Replacements in an antibody Fv against a Lentzea I36 peptidase inhibitor

The starting design was an antibody Fv set against a protein of peptidase inhibitor family I36 from Lentzea, possibly a single domain of it. All structures and outcomes here were predicted by computer, and none has been tested experimentally. Numbering runs sequentially along each chain and follows no antibody scheme.

Target sequence: MNANTARALTAAGMLLAATAVGMIDTSSNTASAITPQRCGFYALNPAQGEKTGGYVHCGNSFILIKYHWSTGSTGTSCIEPWGSRPFFRDGPHRIVNAYYVTTPPNLTGPPGNQRCSVGQPRV

Starting design: VH: QVQLVQSGGEVKKPGASVKVSCKASGYNILDYLLSWVRQAPGQGLEWMGWINSFLLLVNYEQKFQGRVTMTTDTSTGTAYMELRSLTSDDTAVYYCARGLGPVFNTRTQNIMAVWGQGTTVTVSS VL: DIQLTQSPDSLAVSLGERATINCKSSQSLYHSAWKINALAWYQQKPGQPPKLLIYWGSTRHSGVPDRFSGSGSGTDFTLTISSLQAEDVAVYYCQQLNPMSMTFGGGTKVDIK

In silico complex, binder last:
Amino acid sequence: MNANTARALTAAGMLLAATAVGMIDTSSNTASAITPQRCGFYALNPAQGEKTGGYVHCGNSFILIKYHWSTGSTGTSCIEPWGSRPFFRDGPHRIVNAYYVTTPPNLTGPPGNQRCSVGQPRV
Amino acid sequence: QVQLVQSGGEVKKPGASVKVSCKASGYNILDYLLSWVRQAPGQGLEWMGWINSFLLLVNYEQKFQGRVTMTTDTSTGTAYMELRSLTSDDTAVYYCARGLGPVFNTRTQNIMAVWGQGTTVTVSS
Amino acid sequence: DIQLTQSPDSLAVSLGERATINCKSSQSLYHSAWKINALAWYQQKPGQPPKLLIYWGSTRHSGVPDRFSGSGSGTDFTLTISSLQAEDVAVYYCQQLNPMSMTFGGGTKVDIK
């Protein structure tokens, strides 16, 4: 995992949730029906443990996405080129939509080795 | 030692299905992208798709959409590629290949660094 | 949809001489955010799986001899074997690394003259 991915995962708590999901995995085949040739938001139905969906970025630039919780709360996340973000449930609540926005994400690091900053603009 | 060991060769009739296994050892199959590539006799390499077991995503090359299913069994560390409705054009050696870096390293996750030995599938009437 | 065209289809090179293999992409593979090209090169000897040689257009994979080098940028890429050895008889493939469709070039067969 590179520094951009590690920082983004730590800041979003994704690394902890990822390990928890891996620990509860069954021995059955579970990867049916999802094709990442479809860029953008996807939902897992049914959910796979804590994982409820994600966002697939199919471009070669850093982007900002806006995501919506089923409660109506919103947030933003920076995604590196060709990156993805998994979404995890919070109790009965899940992320129900996410999409690219034109607001640039905050980046850190030198040219040629930039990464997503911890703090991102609200939109 | 990171290693991918594939199932043995198979002979199939047209219309049948084949399911090739790829046993990963020396790493957690959840952490790395796994691609499938085939090569017909005397022909070049053809990318079939990849599976990301951490994100529960698959990506199939367009010509295989509807005929291919890629799965993993994380408890045994084994990946599978099933190809249905076989024709003689599906006669090939089938390879699995693991990424150079883990799935959150987008710079290296899709570079095919570790290859299985190949599985020959022959489709004949 | 990114298409790769390799040239030549085959070549014969005397031992110790330079072999040059070209790969042309229908779209730029340059990745400005990381200043890399999303292209890899593979060697395949008869009866063996492919072996990674070069990634990011010019980065040599560990254990690959120094006589192998990758160059080029954008749409035009070259694999050079500076002093061909007998063990380099193989087919060489370029691959573009867009995760949506990771297509290979058609291959270039290299033989000893």

CDR-H2 lay along the target's strands and a neighbouring loop. VH F54 and L55 both rested on target P86 and made backbone hydrogen bonds to target K51 and Y42, respectively. VH L56 lay against target L44 and Q48, and VH L57 against P36 and Y42, while VH N59, Y60 and Q65 hydrogen-bonded to target Q37. CDR-H3, CDR-L1 and CDR-L3 gathered around the target loop E80 to W82, with VH R107 and VL K35 reaching out to target N113 and G112.

The first variant was VH L30E, at a CDR-H1 leucine that had no steady contact with the target. It came out ahead in the prediction. The glutamate formed a salt bridge with target K51, and the pose shifted, bringing VH F54 onto target F88 while VL A38 left W82 and VL M100 left C39. Giving a nearby lysine a charged partner probably accounted for the gain, though the shift may have contributed. VH E30 was carried forward.

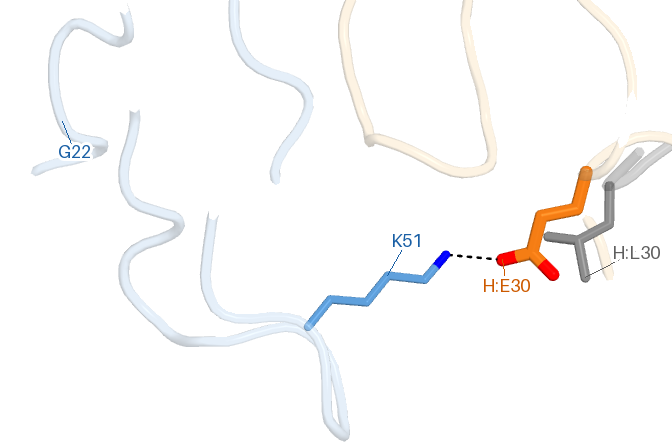
VH L30E near target G22 and K51, with the old side chain in gray, the new one in orange and target residues in blue. Only one of the repeated predictions is pictured each time, with dashes for its possible hydrogen bonds; some don't hold up in repeat predictions, and the text doesn't count them.

VH V103Y+R107H changed two CDR-H3 residues. The valine had made no lasting contact, whereas the arginine had hydrogen-bonded to target N113 and the backbone of Q114. The prediction put this variant far behind the best design so far, and it yielded no reliable pose. Histidine may have been too short to reach the arginine's partners, or tyrosine may have crowded the CDR; the pair could not separate these explanations.

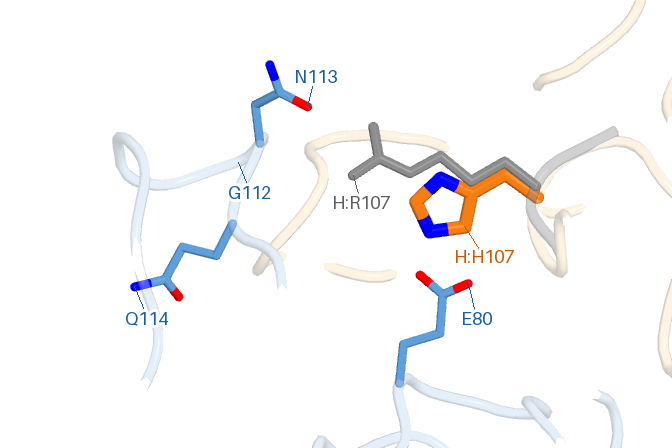
VH R107H, laid onto the earlier pose, with target E80, G112, N113 and Q114.

VH R107L+VL P99G replaced the same arginine along with a CDR-L3 proline that had rested on target W82. This variant also fell far behind, with no dependable placement on the target. Leucine cannot make side-chain hydrogen bonds, and glycine gives up both the proline ring and its rigidity. Either loss could have been responsible.

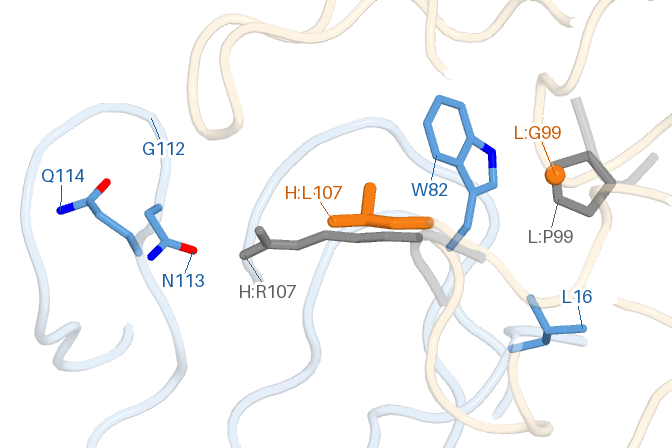
VH R107L+VL P99G, laid onto the earlier pose, with target W82, G112, N113 and Q114.

Next came VH L55F+Q109R. The leucine had touched target P86 and bonded through its backbone to Y42, and the glutamine had only grazed target W82. The pair came out ahead in the prediction. VH F55 kept the backbone bond and spread across target S84, R85 and P86, while VH R109 hydrogen-bonded to the backbone of W82. VL A33 also moved from target F62 to P81. A broad ring plausibly covered the strand better, and a longer donor could reach the loop backbone, but neither replacement was tested alone. Both stayed, joining VH E30.

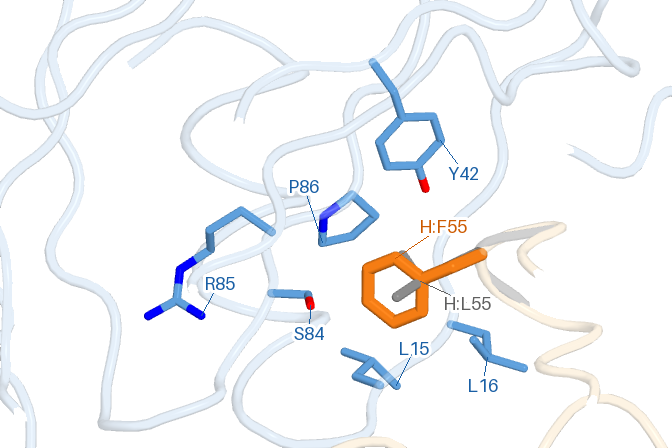
VH L55F with target Y42, S84, R85 and P86.

VL H31Q replaced a CDR-L1 histidine that at this stage lay against target N60. It landed far behind the best design so far. The glutamine only brushed N60 and W82, VL A33 came off target P81, and at a distance VH I51 and L56 both lost target I34. In this background the flat ring may have helped seat the Fv, although the local change did not readily explain the distant losses.

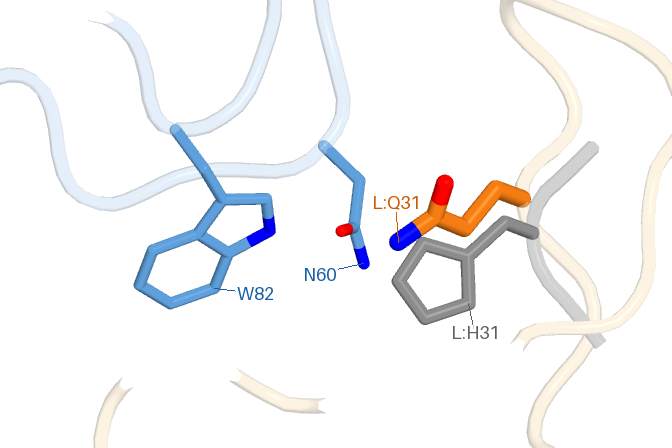
VL H31Q with target N60 and W82.

VL K35D reversed the charge of a lysine that had lain against target G112. The prediction placed it far behind and could not settle on a pose. A short, negative side chain probably could not stand in for the lysine's long arm along this loop. Whether length or charge mattered more was unclear, since the lysine had no salt bridge to lose.

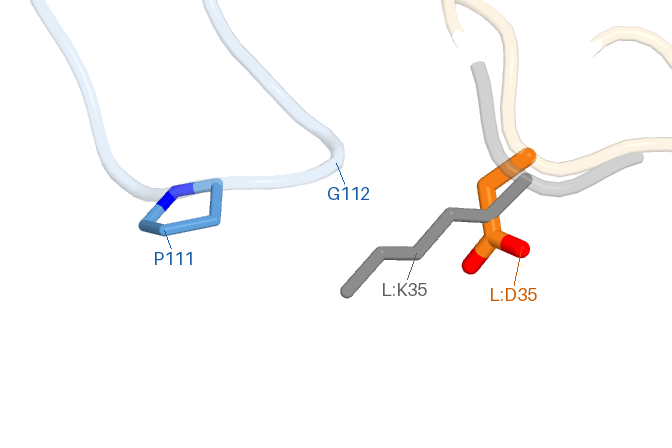
VL K35D, laid onto the earlier pose, with target P111 and G112.

In VH F54Y+L57R, the phenylalanine had covered target P86 and F88, with a backbone bond to K51, and the leucine had sat against target T35, Q37 and Y42. This variant came out far behind, without a trustworthy pose. Both replacements put polar groups where nonpolar side chains had been packed, so the cost of burying a hydroxyl, a charge or both was a likely cause.

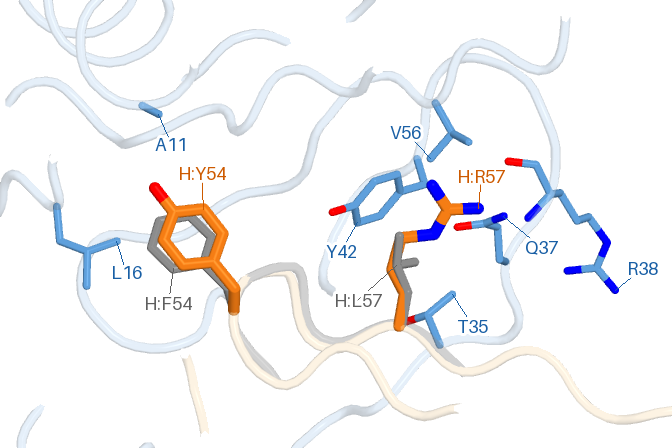
VH F54Y+L57R, laid onto the earlier pose, with target residues including T35, Q37 and Y42.

VH I51F+VL K35T altered an isoleucine touching target I34 and the lysine beside target G112. The result was far behind in the prediction. Both new residues kept those partners, but the pose shifted and VL A33 lost target P81. The contacts explained little of so large a drop. Extra bulk in CDR-H2 or the missing lysine might have disturbed the fit.

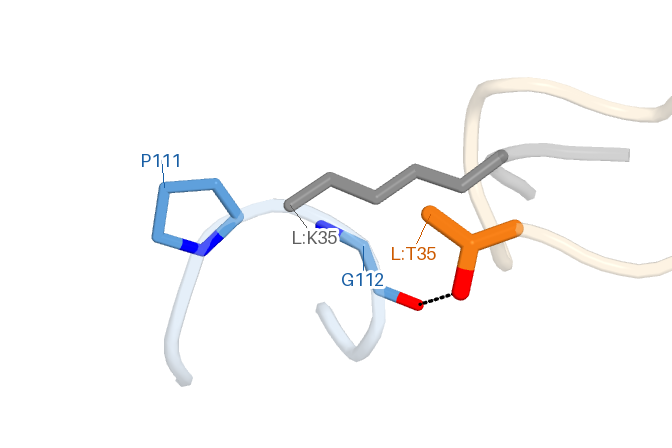
VL K35T with target P111 and G112.

VH F104Y added a hydroxyl to a CDR-H3 ring that had nestled against target A11, M14 and P86. That small addition put the variant far behind. The tyrosine left all of those partners and merely skimmed target E80. VL A33 lost target P81, and VH R107 gained a bond to the backbone of target Q114. The nonpolar patch apparently had no room or partner for a hydroxyl.

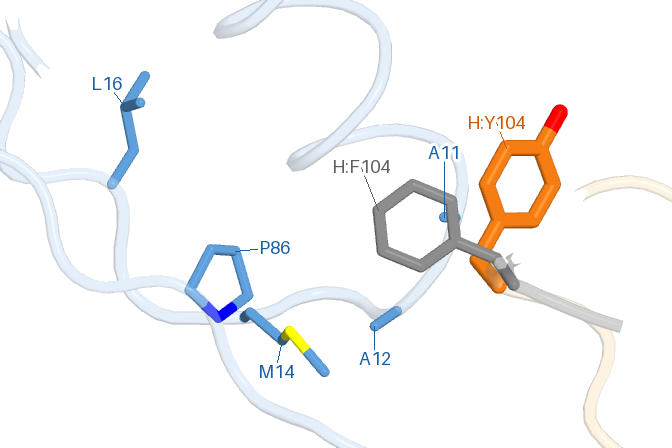
VH F104Y with target A11, A12, M14, L16 and P86.

VH L56K+VL S32Y paired a busy position with an idle one. The leucine had touched target I34, L44 and Q48 and shared a backbone hydrogen bond with T35, while the serine had no consistent contact. The variant trailed far behind the best design so far, and its placement was uncertain. A charge between target I34 and L44 seemed a poor match, but the bulky tyrosine could also have interfered.

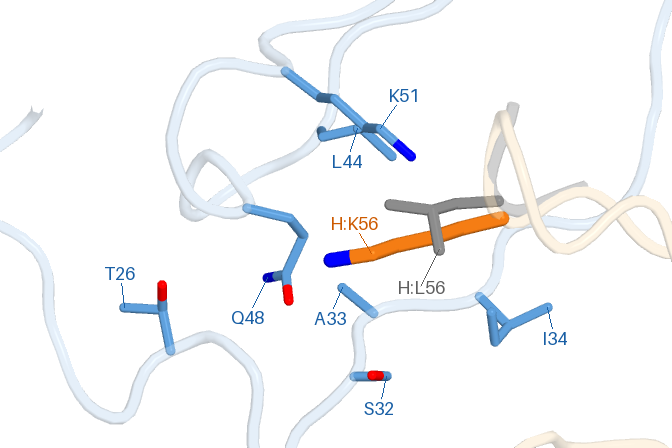
VH L56K, laid onto the earlier pose, with target residues including I34, L44, Q48 and K51.

VH L56G removed that leucine's side chain from target I34, L44 and Q48, with no other change. It too came out far behind, lacking a credible pose. Glycine could still make the backbone bond in principle, so the likely losses were hydrophobic filling and a steadier CDR backbone. A need for leucine's nonpolar bulk would fit the lysine result as well.

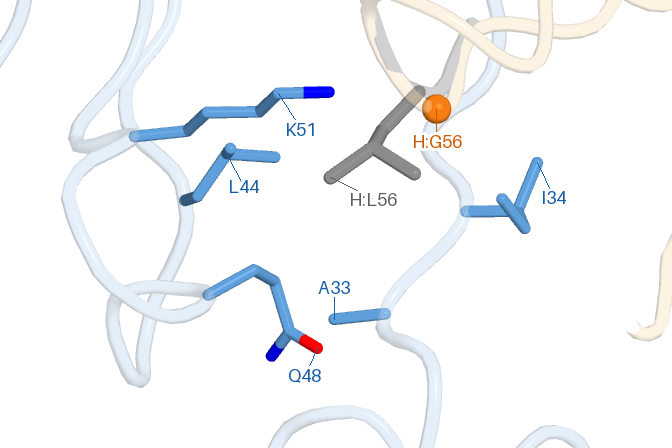
VH L56G, laid onto the earlier pose, with target A33, I34, L44, Q48 and K51.

VH F55Y modified the ring that spanned target S84, R85 and P86 and whose backbone bonded to Y42. In the prediction it dropped far behind, and no convincing pose emerged. Leucine and phenylalanine had both been accommodated here, which suggested that the hydroxyl was too polar or reached too far.

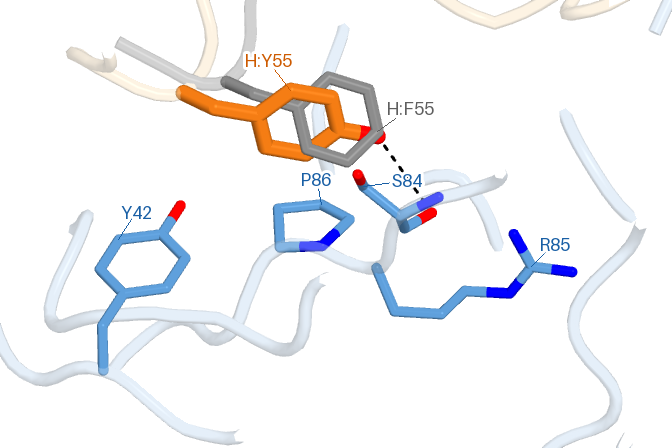
VH F55Y with target Y42, S84, R85 and P86.

VH F54L exchanged the ring on target P86 and F88 for a smaller aliphatic side chain. The variant finished far behind, again without a reliable pose. Hydrophobicity alone was apparently insufficient, and a flat aromatic face probably suited the proline and phenylalanine better. The earlier tyrosine had kept such a face, but brought a hydroxyl and came with a second replacement.

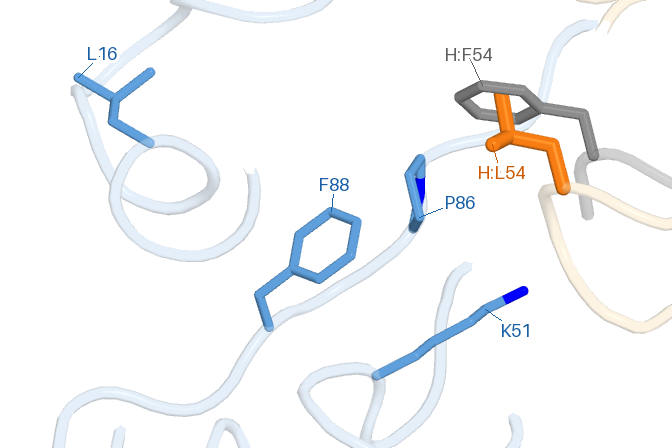
VH F54L with target L16, K51, P86 and F88.

VH T106S+VL H31Q combined a replacement at a threonine touching target E80 with the earlier one at the histidine on target N60. Together they came out ahead in the prediction. The serine hydrogen-bonded to E80 through both backbone and side chain, bonded to the backbone of target P81, and lay against E80 and W82. The glutamine still only brushed N60 and W82, and VL A33 lost P81. Because VL H31Q alone had fallen far behind on the same background, the serine made the difference, perhaps because dropping a methyl let it sit closer to the loop. Whether it would have done better with the histidine was untested. Both replacements were kept.

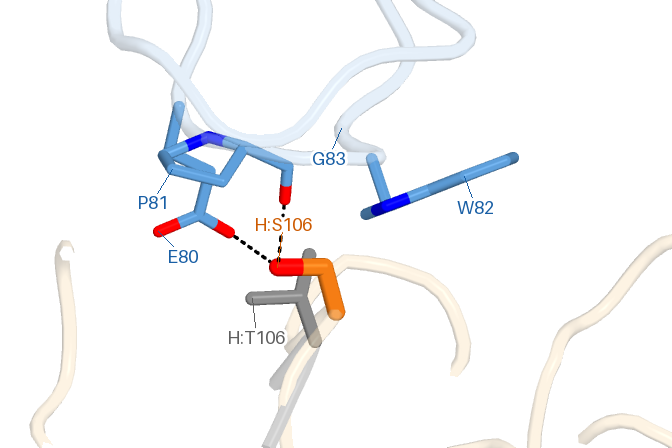
VH T106S with target E80, P81, W82 and G83.

The best design overall therefore carried VH L30E+L55F+T106S+Q109R and VL H31Q. It came out far ahead of the start, with a confidently predicted interface.

Final design: VH: QVQLVQSGGEVKKPGASVKVSCKASGYNIEDYLLSWVRQAPGQGLEWMGWINSFFLLVNYEQKFQGRVTMTTDTSTGTAYMELRSLTSDDTAVYYCARGLGPVFNSRTRNIMAVWGQGTTVTVSS VL: DIQLTQSPDSLAVSLGERATINCKSSQSLYQSAWKINALAWYQQKPGQPPKLLIYWGSTRHSGVPDRFSGSGSGTDFTLTISSLQAEDVAVYYCQQLNPMSMTFGGGTKVDIK

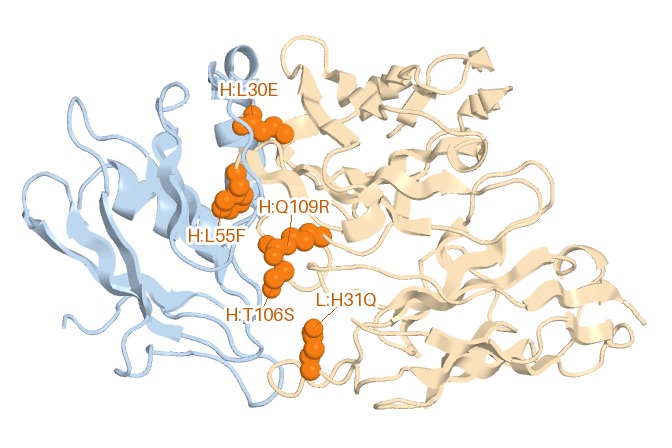
The whole final complex, with the target in pale blue, the binder in pale orange and side chains that differ from the start as orange spheres.

For this target, the predictions favored a nonpolar core: phenylalanine at VH 54 on target P86 and F88, at VH 55 along S84 to P86, and at VH 104 against A11 and P86, with leucine at VH 56 between I34 and L44. CDR-H2 backbone bonds to target T35, Q37, Y42 and K51 accompanied this packing. Around it, they favored an acid at VH 30 for target K51, a small hydroxyl side chain at VH 106 for E80 and P81, and possibly arginine at VH 109 for the W82 backbone. The light chain supplied cover, with VL W34 on target F62, E80 and P81, VL N98 to M100 on W82, and VL K35 on G112.

The predictions disfavored tyrosine at VH 55 or 104, smaller side chains at VH 54 or 56, aspartate at VL 35, and glutamine at VL 31 without the VH serine. The cases against tyrosine at VH 54, positive charge at VH 56 or 57, and replacing VH I51, VH R107 or VL P99 were weaker, since they rested only on paired replacements, and R107 had no steady contact in the final model.